Biochemist: The target is a STAS domain-containing protein from Sorangium.

Target sequence: MSCLSVDPVVTDSFGIEPALRDDTLSVKLTGTGDMAASPPLSRYVKALEGEVMRLSVSTVEFDVRDLRFMSSSCLKAFVGFICGLMGHGLKCRIRFVTDAKRTWQRRSLKPLDRICPELVSIADA

Starting binder: MTLKERLVRLLRKMIRTIESGRKASEEDQDEAALLIRVIRASLAENPANRERAAELEAERLKAAYSNNPASIRRVVRQVS

Computed backbone of the complex, before any changes:
């Protein structure tokens, strides 16, 4: 099995942790997704786009249950990732996992399925 | 198609819907709100565009509370 070529990111207030499980590339986000998190997140999802193509995964899963805040800049990074996969013609599913007790997460992410309703989903866990 | 072009097309569709005596769908409203937030965030990355970003946010808030074609047209101008 190929190892992931993307590394975890840890800053004072924000974390990104990848894991490969079967055909699913899981990316767990933690902490505060503010403007300071936007550049590293944007760079990370761009690298992730390349990893999706390299590994031919069927699903990318963004686990945002442990995020305490999600700025418009973080949403921009997600839109950029979705559009990037669409631009390459990839059929990879994109799933967001939200905490049912933190309804603001689902509310903030809900419109993302409009960008690509065939591939994007948001599910409470 | 760019996100700006997608937004302008969507906003014009919403204007046509409202002017025909119907309410813009929640689906269209949600997508427009997302695209405006994303474009504003992109503008704000460059300090030279800070006023444009603030104007876009102000017009978004007006449009969100009015369901008024004139407010939506002002957003189109700010994005264009």

Structural biologist: Every structure and binding outcome here is computed rather than measured.

Biochemist: What do the binder replacements Arg40Met and Ser42Glu do?

Structural biologist: They are predicted to improve binding greatly, giving our working design. Both sit in helix 2. Position 40 has no steady contact either way, while Glu42, like serine, rests against target Lys76, now offering an opposite charge. Binder Glu26 and Asp30 also gain salt bridges to target Arg107. Neither replacement can take sole credit.

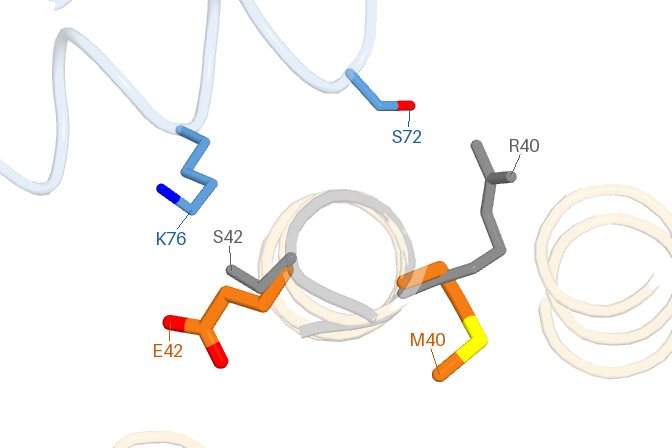
Ser42Glu and Arg40Met with target Ser72 and Lys76, showing old side chains in gray, new ones in orange and target residues in blue. Dashes in these pictures mark polar contacts in a single prediction; the description keeps to bonds found in a majority of the models.

Biochemist: What about Arg22Glu with Glu42Ser?

Structural biologist: This candidate ranks about the same, so the working design stays. Loop position 22 makes no lasting contact, and Ser42 only grazes target Lys76. Glu42 therefore seems dispensable here, unless Glu22 compensates.

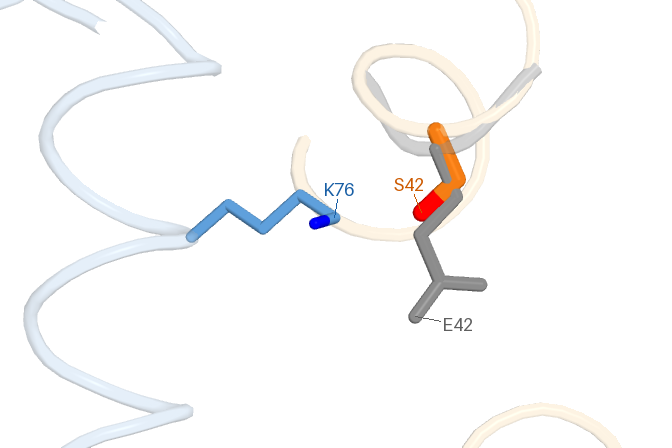
Glu42Ser with target Lys76.

Biochemist: And Glu31Tyr, Leu35Lys and Arg37Gly?

Structural biologist: That is a far poorer predicted binder, with no reliable placement on the target. In helix 2, Glu31 normally forms a salt bridge with target Arg114, and Leu35 brushes target Ile115. Binder Arg37 hydrogen-bonds to the target's Met70 backbone and Ser72. Glycine cannot supply those side-chain bonds and may loosen the helix, though any of the three replacements could contribute.

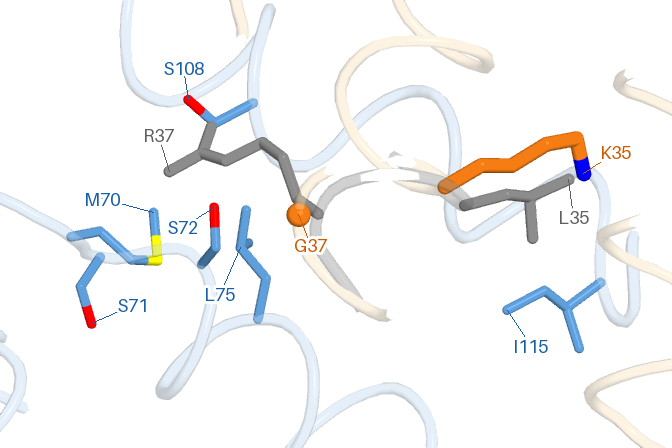
Arg37Gly and Leu35Lys with target Met70, Ser72, Leu75 and Ile115.

Biochemist: How do Leu34His and Glu45Gln fare?

Structural biologist: They rank far worse, and the binding geometry is uncertain. Binder Leu34 occupies a hydrophobic patch of target Leu75, Pro111, Leu112 and Ile115, which probably suits polar histidine poorly. Further along helix 2, glutamine removes the charge that pairs Glu45 with target Lys76.

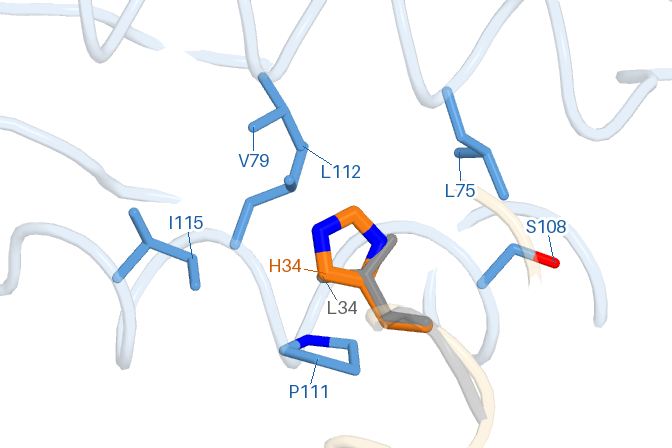
Leu34His overlaid on the working design's pose, with target Leu75, Pro111, Leu112 and Ile115.

Biochemist: What follows from Glu26Asp, Ala41Lys and Arg50Met?

Structural biologist: The candidate is expected to be a much weaker binder, without a dependable pose. Binder Ala41 fits against target Ser72 and Lys76, where lysine could bring crowding and repulsion. Shortening Glu26 may strain its bridge to target Arg107, and replacing Arg50 in helix 3 may disturb its contact with target Met35.

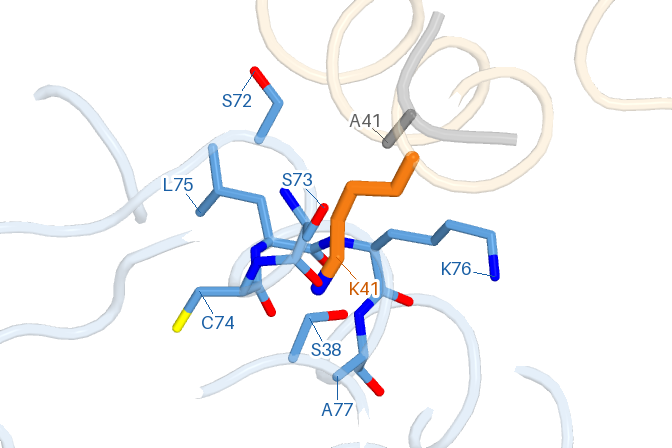
Ala41Lys overlaid on the working design's pose, with target Ser72 and Lys76.

Biochemist: And Leu34Ile, Arg37Leu and Val38His?

Structural biologist: They are predicted to impair binding severely. The new contacts are unclear, but leucine cannot reproduce binder Arg37's hydrogen bonds, and isoleucine branches differently within the hydrophobic patch. Histidine may also be too bulky where binder Val38 meets target Lys76 and Val79.

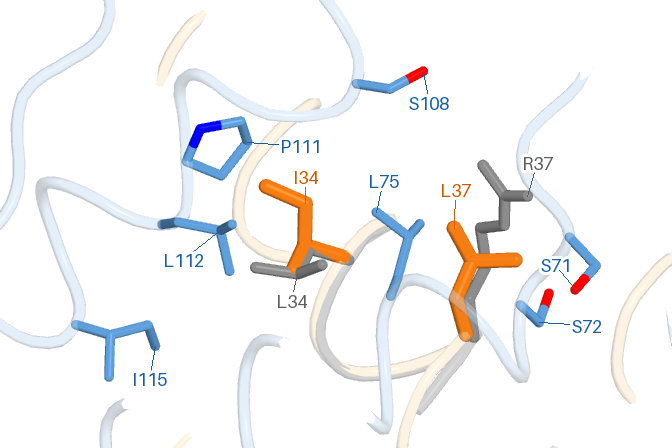
Arg37Leu and Leu34Ile overlaid on the working design's pose, with target Ser72, Leu75 and Leu112.

Biochemist: What about Val38Ala with Arg50Lys?

Structural biologist: This pair ranks far worse, with no trustworthy placement. Alanine may leave a gap beside target Lys76 and Val79, while lysine keeps binder Arg50's charge but perhaps not its fit against target Met35.

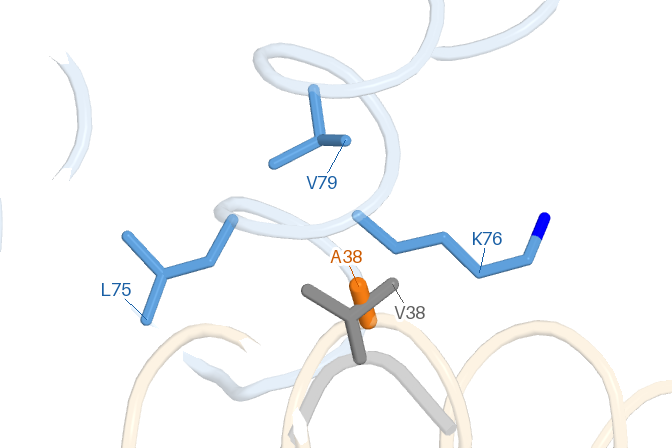
Val38Ala overlaid on the working design's pose, with target Leu75, Lys76 and Val79.

Biochemist: And Val38Ile with Glu27Leu?

Structural biologist: It is a much poorer predicted binder, again with an uncertain pose. Binder Glu27 has a backbone hydrogen bond with target Arg114, and leucine removes a negative charge near that arginine. Isoleucine may overfill valine's space. Position 38 could need a precise size, although no candidate isolates it.

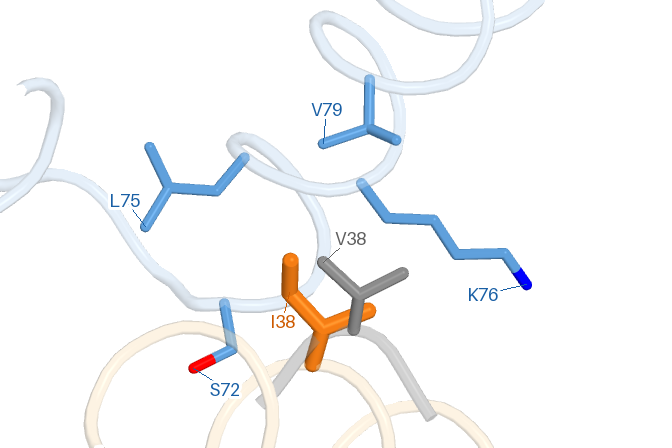
Val38Ile with target Leu75, Lys76 and Val79.

Biochemist: How about Glu42Ser, Ala53Val and Gln78Glu?

Structural biologist: Together they rank far worse. Ser42 still touches target Lys76, and positions 53 and 78, in binder helices 3 and 4, have no steady contacts before or after. Yet both salt bridges to target Arg107 disappear, as does binder Arg37's contact with target Leu75. The local contacts don't explain why.

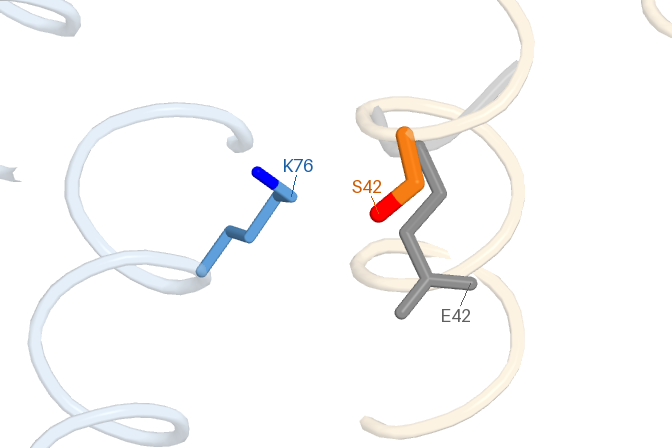
Glu42Ser with target Lys76.

Biochemist: What do Lys23Pro, Leu34Phe and Glu45Asp do?

Structural biologist: They are predicted to improve binding, and all three enter the working design. Phe34 keeps leucine's partners and also reaches target Val79, suggesting that the ring fills the hydrophobic patch more fully. Asp45 preserves the bridge to target Lys76, and loop position 23 still has no steady contact. Binder Glu31 and Leu35 settle against target Ile115, while Arg50 leaves target Met35. Phenylalanine is a plausible contributor, but its effect isn't isolated.

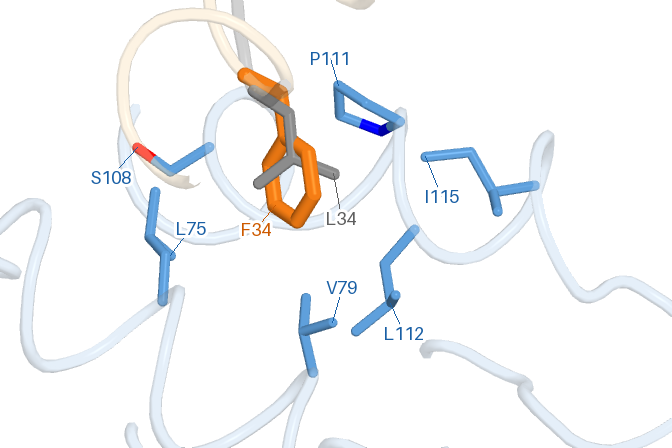
Leu34Phe with target Leu75, Val79, Pro111, Leu112 and Ile115.

Biochemist: What about Phe34Leu, Arg50Tyr and Glu57Gln?

Structural biologist: This candidate is expected to be a far weaker binder than the new working design. Leu34 loses target Val79 and Ile115. In helix 3, Gln57 drops glutamate's hydrogen bond to target Ser72, while position 50 remains disengaged. Binder Asp30 also loses its bridge to target Arg107, so several losses may add up.

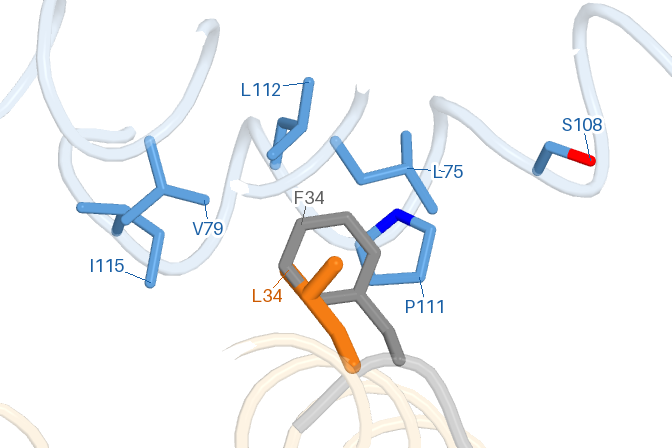
Phe34Leu with target Leu75, Val79 and Ile115.

Biochemist: And Phe34Leu alongside Glu27Tyr and Glu42Asp?

Structural biologist: That ranks far worse too. This time Leu34 loses target Leu75. Tyr27 still lies against target Arg114, but the backbone hydrogen bond goes, as does binder Asp28's bridge to that arginine. New salt bridges, including Asp42 to target Lys76, apparently cannot compensate.

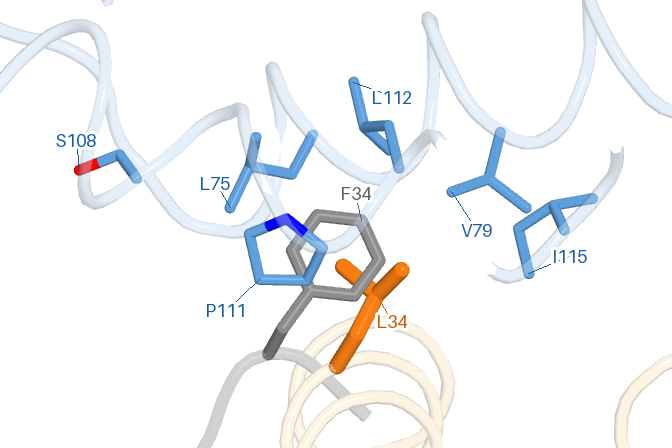
Phe34Leu with target Leu75, Pro111 and Leu112.

Biochemist: How do Asp30Trp and Glu31Tyr fare?

Structural biologist: They are predicted to impair binding greatly. The rings touch target Arg107 and Arg114, respectively, but cannot form the salt bridges that the acids make there. Binder Arg37 also loses its bond to target Met70. Charge pairing seems more valuable here than aromatic bulk.

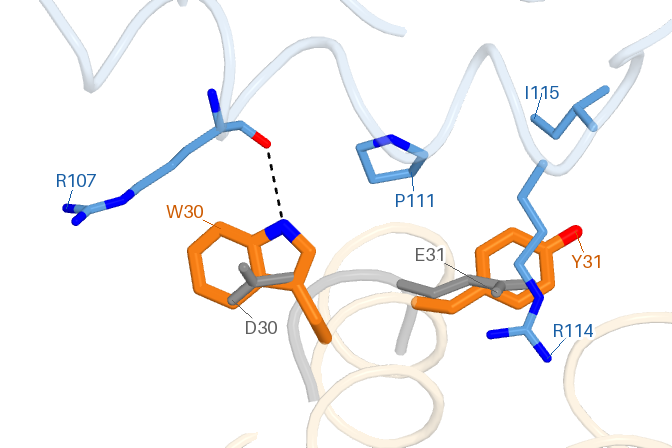
Asp30Trp and Glu31Tyr with target Arg107, Pro111, Arg114 and Ile115.

Biochemist: And Arg6Ile, Phe34Met and Ala41Thr?

Structural biologist: The result is a far poorer predicted binder that cannot be placed reliably. Arg6, in helix 1, normally leans on target Ile115, which isoleucine may not reach. Flexible methionine may fill the hydrophobic patch less well than the ring, and threonine could crowd target Ser72 and Lys76.

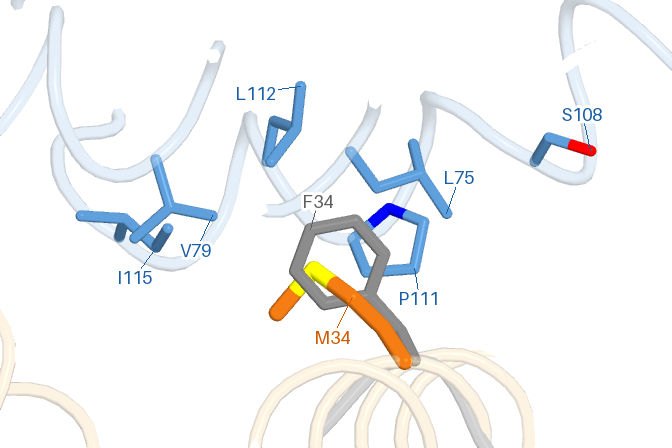
Phe34Met with target Leu75, Val79, Leu112 and Ile115.

Biochemist: What about Arg6Tyr, Ala41Phe and Asp45Gln?

Structural biologist: This is expected to be a much weaker binder, with its pose unresolved. Phenylalanine probably overfills alanine's space, glutamine cannot keep the salt bridge to target Lys76, and tyrosine may alter the contact with target Ile115.

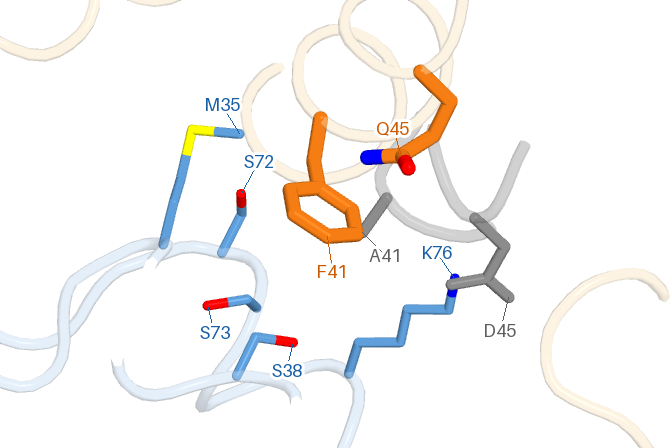
Ala41Phe and Asp45Gln with target Ser72 and Lys76.

Biochemist: And Arg9Glu, Arg22Gln and Ser71Ala?

Structural biologist: They rank far worse. These binder positions, in helix 1, a loop and helix 4, make no steady target contact in either form. Binder Asp30 stops nestling against target Arg107, but that hardly explains so large a drop.

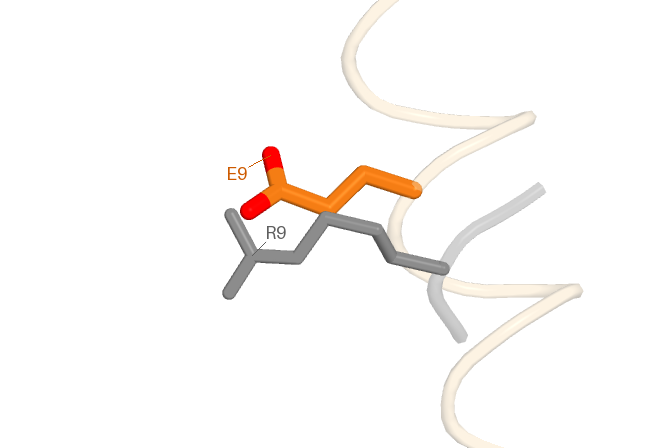
Arg9Glu, with no target residue close enough to draw.

Biochemist: Which design comes out best overall?

Structural biologist: The one carrying Lys23Pro, Leu34Phe, Arg40Met, Ser42Glu and Glu45Asp. It is a far better predicted binder than the start, with a confidently modelled interface.

Final binder: MTLKERLVRLLRKMIRTIESGRPASEEDQDEAAFLIRVIMAELADNPANRERAAELEAERLKAAYSNNPASIRRVVRQVS

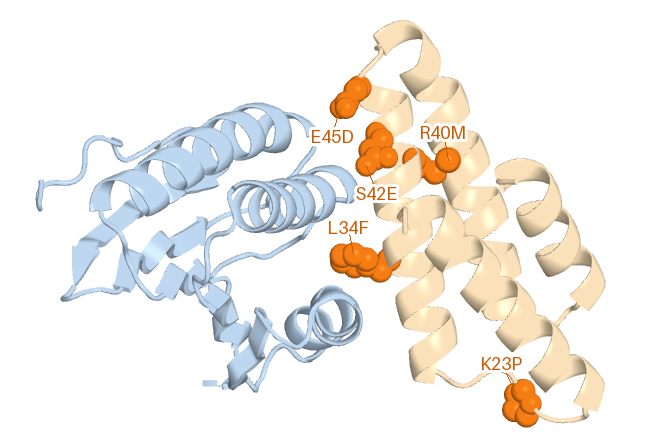
The final complex, with the target pale blue, the binder pale orange and side chains that differ from the start as orange spheres.

Biochemist: What does this target want from a binder?

Structural biologist: The predictions favor an interface carried by helix 2, with a hydrophobic center flanked by acids. Binder Phe34 covers target Leu75, Val79, Pro111, Leu112 and Ile115, supported by Leu35, compact Val38 and small Ala41. At one end, binder Asp28, Asp30 and Glu31 pair with target Arg107 or Arg114. At the other, an acid at position 45 meets target Lys76. Binder Arg37 hydrogen-bonds to target Met70 and Ser72, and Glu57 adds a bond to that serine.

They disfavor neutralizing those acids, removing Arg37, resizing Val38, enlarging Ala41 or putting a smaller or polar side chain at position 34. Because the replacements come in groups, each preference is an inference, and even positions away from the interface cannot be assumed free to change.